# Editing a minibinder against a Flavobacteriales four helix bundle protein

The target was a four helix bundle protein from a Flavobacteriales bacterium.

Target sequence: MPLHFDNVRKAVHAMLNDVVEQGFKHSLEFPNDSESAHKIIENANTSLTDIINFARKDNLMHNADVKQEAFRHTIKQAEKTSLKLLSEIQQMRRHQIMTKHKLKKSDLVTK

Starting binder sequence: DLKVIFKINYLEGAIRYMARLIDGDKEMFEKSKEVIEELIPELKEAVKKSPTAKNDFEFVMNIAIESGDEKIRKIAEETKKRVLGA

The predicted pose of the binder on its target:
């Protein structure tokens, strides 16, 4: 099925949505690390906004086959970007959980 | 300083997370609600000043409303009305 610009925009927004929600969750669960979460959210907004703007320029192409390939590349690029940022959030989360766990172990051992 | 579209996207993320917390973690639900409440007056002013901000806001809220999740839809519809003044 051929891709239209509206389909590309919605798909990119859905990927951004996942990053923003997970970043928001992290910022509330670990308030001391909220600045790191907000930086990732800002990076997601910037990167995915730039991807949509390139797709908007691609939408002006006259050759339908070239435009379709550009849209497919845009979807893959957005997916790669969103997965990288989600991985960074999960790494931040694992670090916060591990740090909290170490502190609890230390308190028990010193008894 | 965040761009208006970044704040709109942040609001959607907060709505989705708060919806997941209905009947769950009450403290995190209230924290999520506080963020949404802080954003509403700011976005209300933004959509008054800018047709572009209004269109972006409507696009993002409509995605949340059309998501198929009833809890998200109800919160997004209420938030949309409060920001647009309907």
């Amino acid at each position: 099925m051929p891709l239209h610009f509206d389909n590309v925009r919605k798909a990119v927004h859905a990927m951004l949505n996942d990053v923003v929600e997970q970043g928001f969750k992290h910022s509330l669960e670990f308030p001391n690390d909220s600045e790191s979460a907000h930086k990732i959210i800002e990076n997601a907004n910037t990167s995915l906004t730039d991807i949509i703007n390139f797709a908007r320029k691609d939408n002006l192409m006259h050759n339908a086959d070239v435009k379709q390939e550009a849209f497919r590349h845009t979807i893959k690029q957005a997916e790669k970007t969103s997965l990288k940022l989600l991985s960074e959030i999960q790494q931040m989360r694992r670090h916060q959980i591990m740090t909290k766990h170490k502190l609890k172990k230390s308190d028990l051992v010193t008894k | 300083d965040l761009k208006v579209i970044f704040k709109i996207n942040y609001l959607e993320g907060a709505i989705r997370y708060m919806a997941r917390l209905i009947d769950g973690d009450k403290e995190m639900f209230e924290k999520s609600k506080e963020v949404i409440e802080e954003l509403i007056p700011e976005l209300k002013e933004a959509v008054k000043k800018s047709p572009t901000a209004k269109n972006d806001f409507e696009f993002v809220m409509n995605i949340a409303i059309e998501s198929g999740d009833e809890k998200i839809r109800k919160i997004a519809e209420e938030t949309k009305k409060r920001v647009l003044g309907a």

Every structure and change in binding described here was computed, and none was measured.

## Around the target's Glu21 and Phe24

The first candidate, with asparagine in place of the binder's Arg20 and histidine in place of Val60, was predicted to bind far less well than the starting baseline. Asn20 reduced a salt bridge with the target's Glu21 to a hydrogen bond, while His60 stayed against the target's His13. The lost charge pairing may have mattered, though neither edit was tested alone.

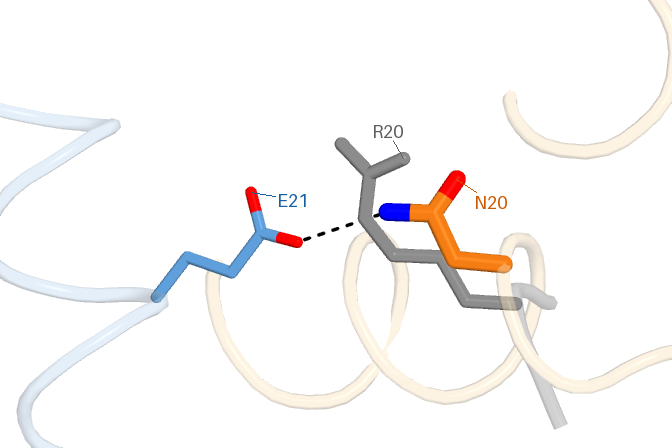
Asparagine (orange) in place of Arg20 (gray), beside the target's Glu21 (blue). These views use one predicted model apiece and draw its polar contacts as dashes; the text goes by what most predictions agree on, which may be fewer bonds.

Introducing glutamate in place of Tyr17 and glutamine in place of Val35 sharply decreased predicted affinity. Tyr17 had lain across the target's Phe24, Lys25 and Leu28, and Val35 had also touched Phe24. Polar replacements probably suited this greasy patch poorly, but the candidate could not be placed reliably.

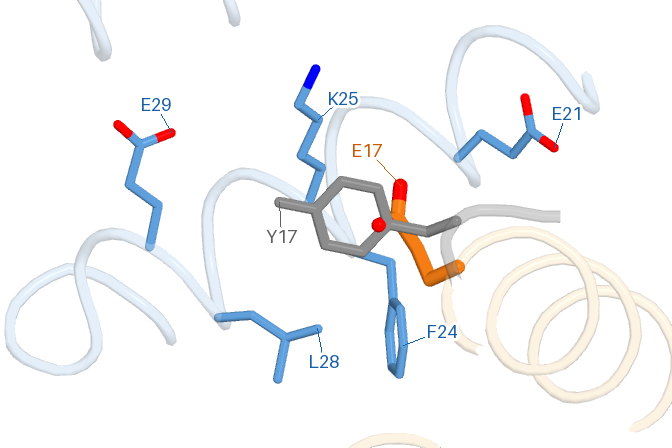
Glutamate in place of Tyr17, near the target's Phe24, Lys25 and Leu28.

Swapping in tyrosine for Lys31 was expected to make a much weaker binder. The lysine had rested on the target's Leu28. A rigid ring may fit there less easily than a flexible chain, although no dependable complex emerged to show it.

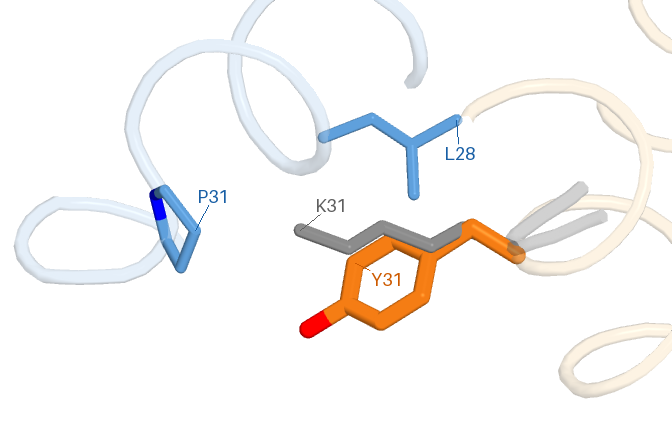
Tyrosine in place of Lys31, with the target's Leu28 and Pro31.

## Contacts with the target's Arg9, Asn45 and Glu21

With tyrosine in place of Phe59, the binder was modelled as less able to bind. Phe59 had leaned on the target's Arg9, whereas Tyr59 found no lasting partner. Hydrogen bonds from the binder's Tyr10 and Glu12 to the target's His38 and His13 also vanished, suggesting that one added hydroxyl shifted the wider interface.

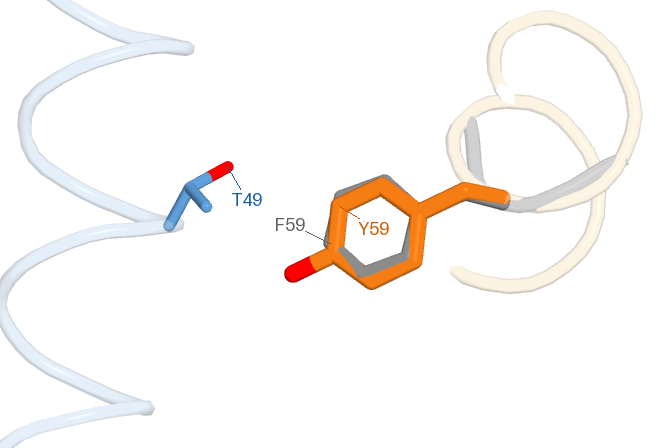
Tyrosine in place of Phe59, with the target's Thr49 and the old binder laid onto the new pose.

Threonine in place of Asn9, with phenylalanine in place of Val35, greatly lowered computed affinity. Position 9 traded a hydrogen bond to the target's Asn45 for contact with its Leu16 and Val20, while Phe35 stayed on its Phe24. The binder's Asp56 gained a salt bridge to the target's Arg9, but Glu12 lost its bond to the target's His13. The lost hydrogen bonds may have outweighed the gains.

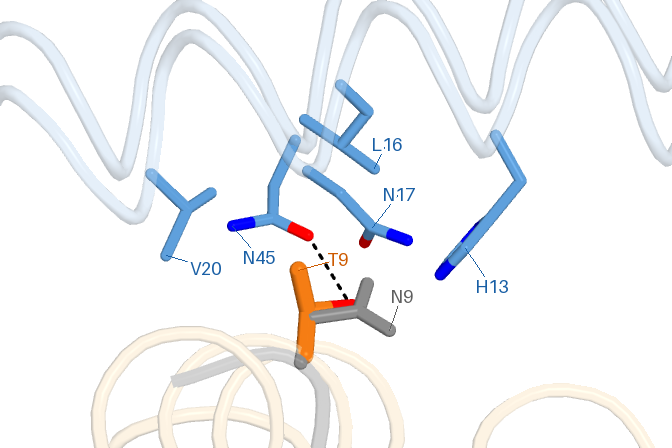
Threonine in place of Asn9, among the target's Leu16, Val20 and Asn45.

Lysine in place of Arg20 gave a stronger predicted binder and became the baseline. Both side chains lay against the target's Glu21 and formed a salt bridge with it, so the contacts did not explain the gain.

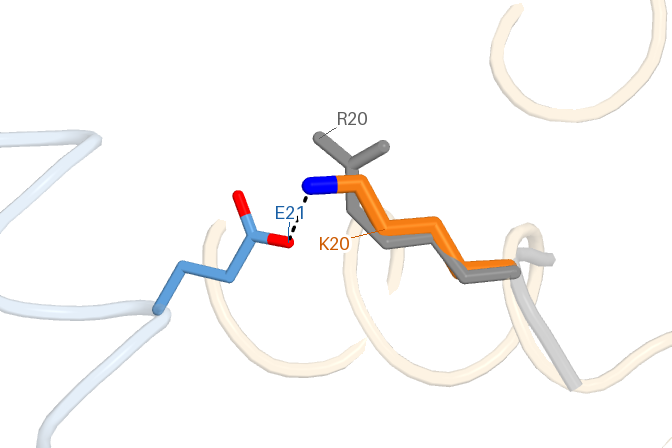
Lysine in place of Arg20, beside the target's Glu21.

The candidate with glutamates in place of Phe6 and Asn55 was predicted to bind better, and both edits were kept. Phe6 had touched the target's Glu42, whereas Glu6 settled against its Asn45. Position 55, previously without a steady partner, formed a salt bridge with the target's Arg9. That pairing plausibly helped, though its share could not be separated.

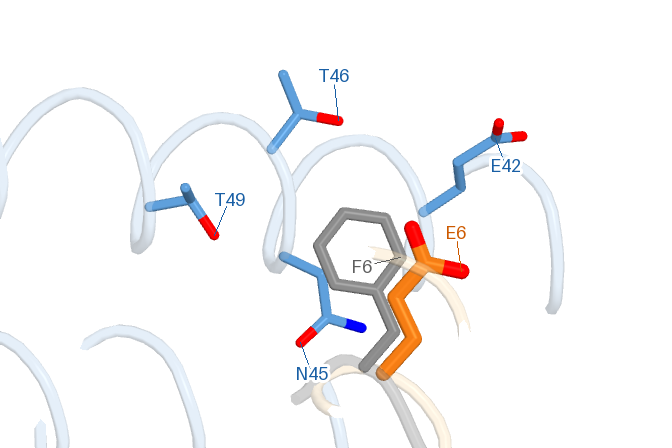
Glutamate in place of Phe6, near the target's Glu42 and Asn45.

## The target helix from Val20 to Glu29

Introducing threonine in place of Ala14, glutamine in place of Arg16 and phenylalanine in place of Tyr17 cut predicted affinity steeply. Ala14 and Tyr17 had both touched the target's Phe24, and Arg16 its Glu21. Crowding by threonine or the loss of positive charge could have hurt, but the new arrangement was too uncertain to tell.

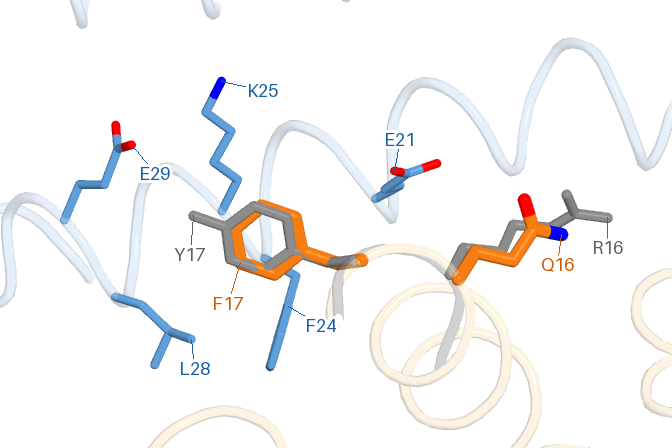
Phenylalanine in place of Tyr17 and glutamine in place of Arg16, laid onto the earlier pose near the target's Glu21 and Phe24.

Glutamine in place of Tyr17, on its own, was expected to leave a far weaker binder. The ring that had covered the target's Phe24, Lys25 and Leu28 was gone, and no convincing binding position remained. This baseline apparently relied on that packing.

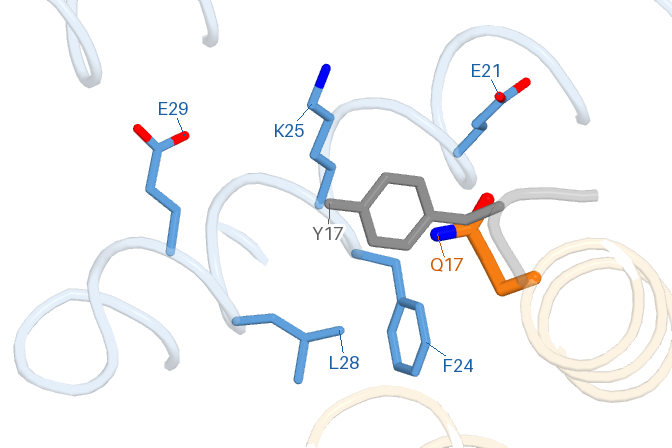
Glutamine in place of Tyr17, with the target's Phe24, Lys25 and Leu28.

With asparagine in place of Asp23 and lysine in place of Met28, modelled binding was much poorer. The binder's loop position 23 made no stable contact either way. Met28 had spanned the target's Leu28 and Glu29, but lysine kept only Glu29, so lost hydrophobic contact was a possible cause.

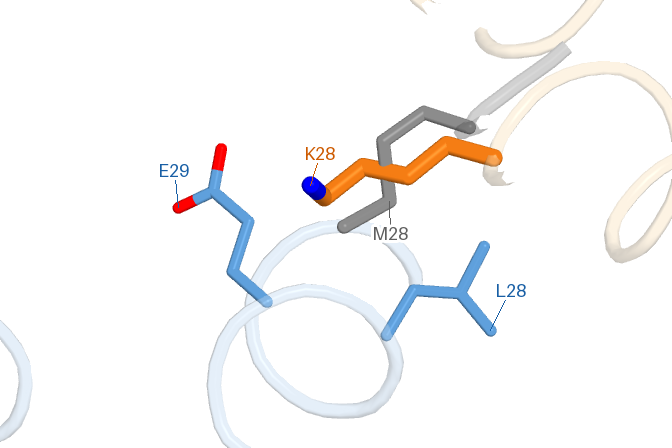
Lysine in place of Met28, beside the target's Leu28 and Glu29.

Alanines in place of Gly13 and Ser32, together with glutamine in place of Tyr17, increased predicted affinity, and all three entered the baseline. Gly13 had only grazed the target, but Ala13 nestled against its Val20, Glu21 and Phe24. Ala32 stayed on that same Phe24. Gln17 gave up the target's Leu28, kept its Phe24 and Lys25, and hydrogen-bonded to its Glu21.

The glutamine that had been so costly alone was thus acceptable alongside the alanines. One or both probably compensated, since alanine favors helices and offers a small nonpolar surface.

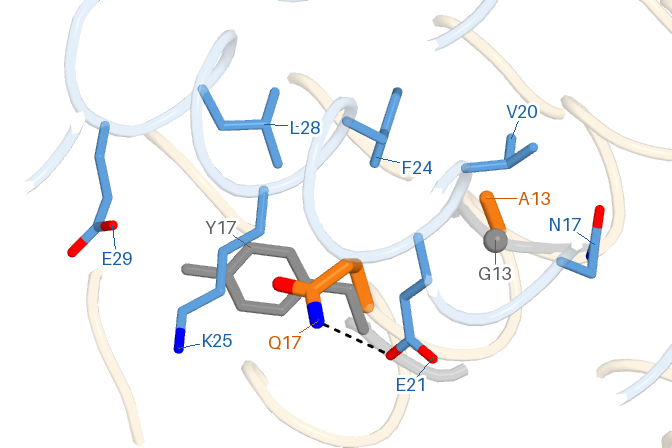
Glutamine in place of Tyr17 and alanine in place of Gly13, with the target's Val20, Glu21, Phe24 and Lys25.

## The binder's second and third helices

Swapping in leucine for Ala32 and arginines for Glu55 and Glu66 made a much weaker predicted binder. Ala32 had sat against the target's Phe24, Glu55 had paired with its Arg9, and Glu66 had just brushed its Lys10. No trustworthy complex resulted, but leucine may have crowded the ring, and the arginines may have been repelled by the target's positive charges.

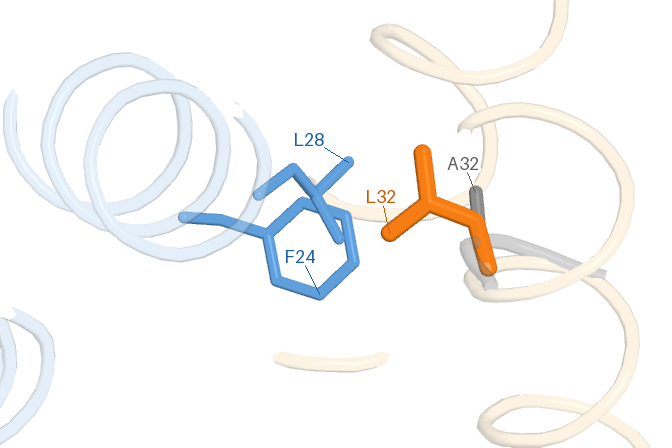
Leucine in place of Ala32, laid onto the earlier pose beside the target's Phe24 and Leu28.

The candidate with leucines in place of Gln17 and Ile63 and glutamine in place of Met28 was computed to bind far less well. Leu17 kept its neighbors but could not hydrogen-bond to the target's Glu21. Gln28 lost the target's Glu29, while Leu63 reached its Lys10 as well as its His13. The binder's Tyr10 and Ala32 also stopped packing against the target's His38 and Phe24, so several losses may have added up.

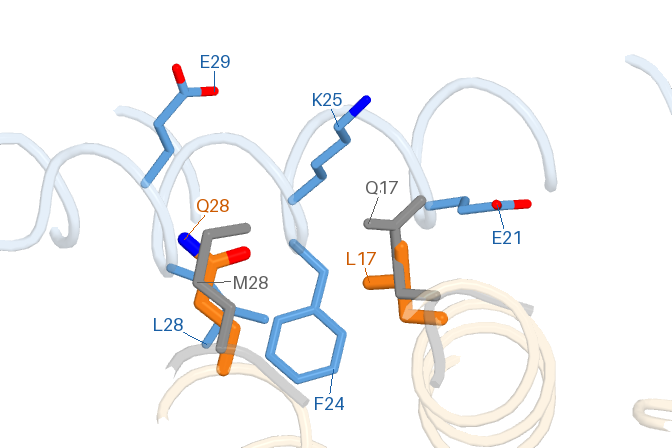
Leucine in place of Gln17 and glutamine in place of Met28, near the target's Glu21, Leu28 and Glu29.

## The early turns of the binder's first helix

Histidine in place of Asn9, leucine in place of Tyr10 and glutamate in place of Val35 decreased predicted affinity severely. His9 touched the target's Val20 and Asn45 but lost the hydrogen bonds to its Asn17 and Asn45. Leu10 kept the target's Phe24 but let go of its His38, and Glu35 put a charge against the Phe24 ring. Any of these could have contributed.

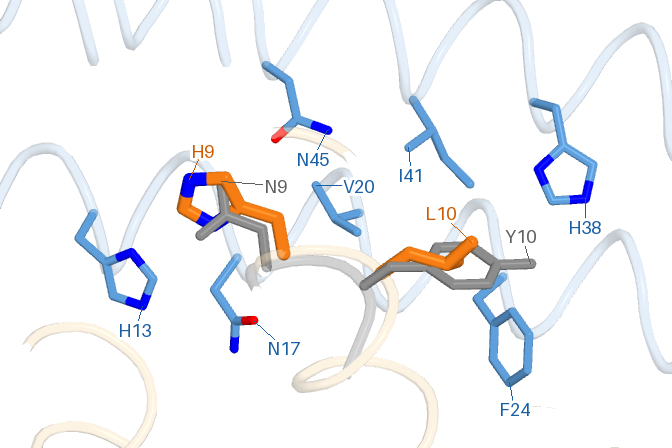
Histidine in place of Asn9 and leucine in place of Tyr10, with the target's Phe24, His38 and Asn45.

Alanine in place of Glu6, valine in place of Asn9 and glycine in place of Glu12 were expected to leave a far weaker binder. Ala6 still met the target's Asn45, but Val9 exchanged its hydrogen bonds for contact with the target's Val20. Gly12 lost the bonds to the target's His13 and Asn17, and the binder's Val60 slipped off that histidine. The polar network seemed important, and glycine may also have loosened the helix.

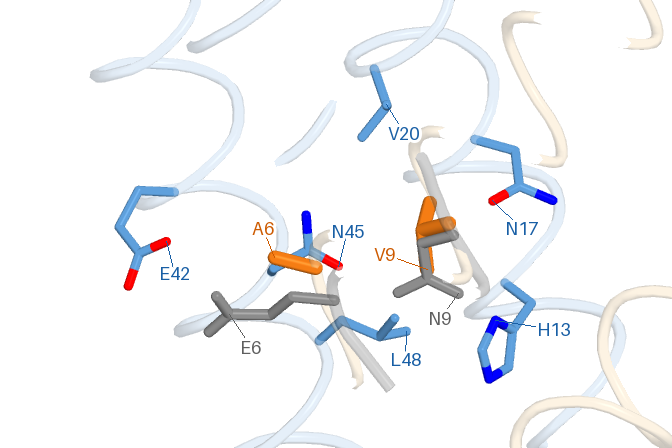
Valine in place of Asn9 and alanine in place of Glu6, near the target's Asn17, Val20 and Asn45.

## Beside the target's Leu28

With leucine in place of Met28, the binder was predicted to bind about as well, and the baseline kept its methionine. Leucine lost the target's Glu29 but held on to the target's Leu28, suggesting that the hydrophobic contact mattered more.

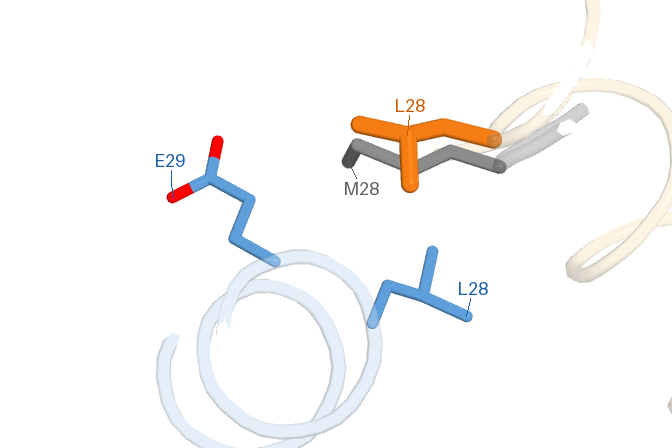
Leucine in place of Met28, beside the target's Leu28 and Glu29.

## The whole interface

The best design carried Glu6, Ala13, Gln17, Lys20, Ala32 and Glu55. It was predicted to bind far better than the starting binder, with a confidently modelled interface.

Final sequence: DLKVIEKINYLEAAIRQMAKLIDGDKEMFEKAKEVIEELIPELKEAVKKSPTAKEDFEFVMNIAIESGDEKIRKIAEETKKRVLGA

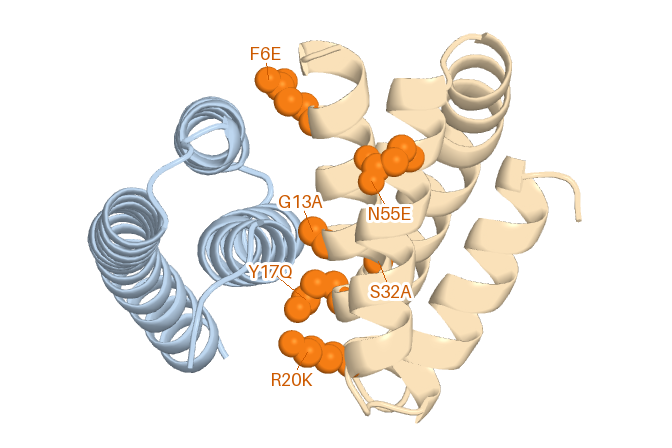
The final complex, with the target pale blue, the binder pale orange and the changed side chains as orange spheres.

The predictions favored a close, largely nonpolar fit around the target's Phe24, supplied by the binder's Tyr10, Val35 and small alanines at 13, 14 and 32. Nearby, the target's Leu28 was suited by methionine or leucine at binder position 28, and by lysine over tyrosine at 31. Position 17 worked as tyrosine, or as glutamine once Ala13 and Ala32 were present.

Around that core, they favored hydrogen bonds from the binder's Asn9, Tyr10 and Glu12, and a positive residue at 20, preferably lysine, facing the target's Glu21. Acidic residues at 55 and 56 paired with the target's Arg9, while Phe59, Val60 and Ile63 covered its His13. The predictions argued against a hydroxyl on Phe59. Less certainly, because the edits came in groups, they also disfavored bulk at 32, polar residues at 35, positive charge at 55 and stripping hydrogen bonds from the binder's first helix.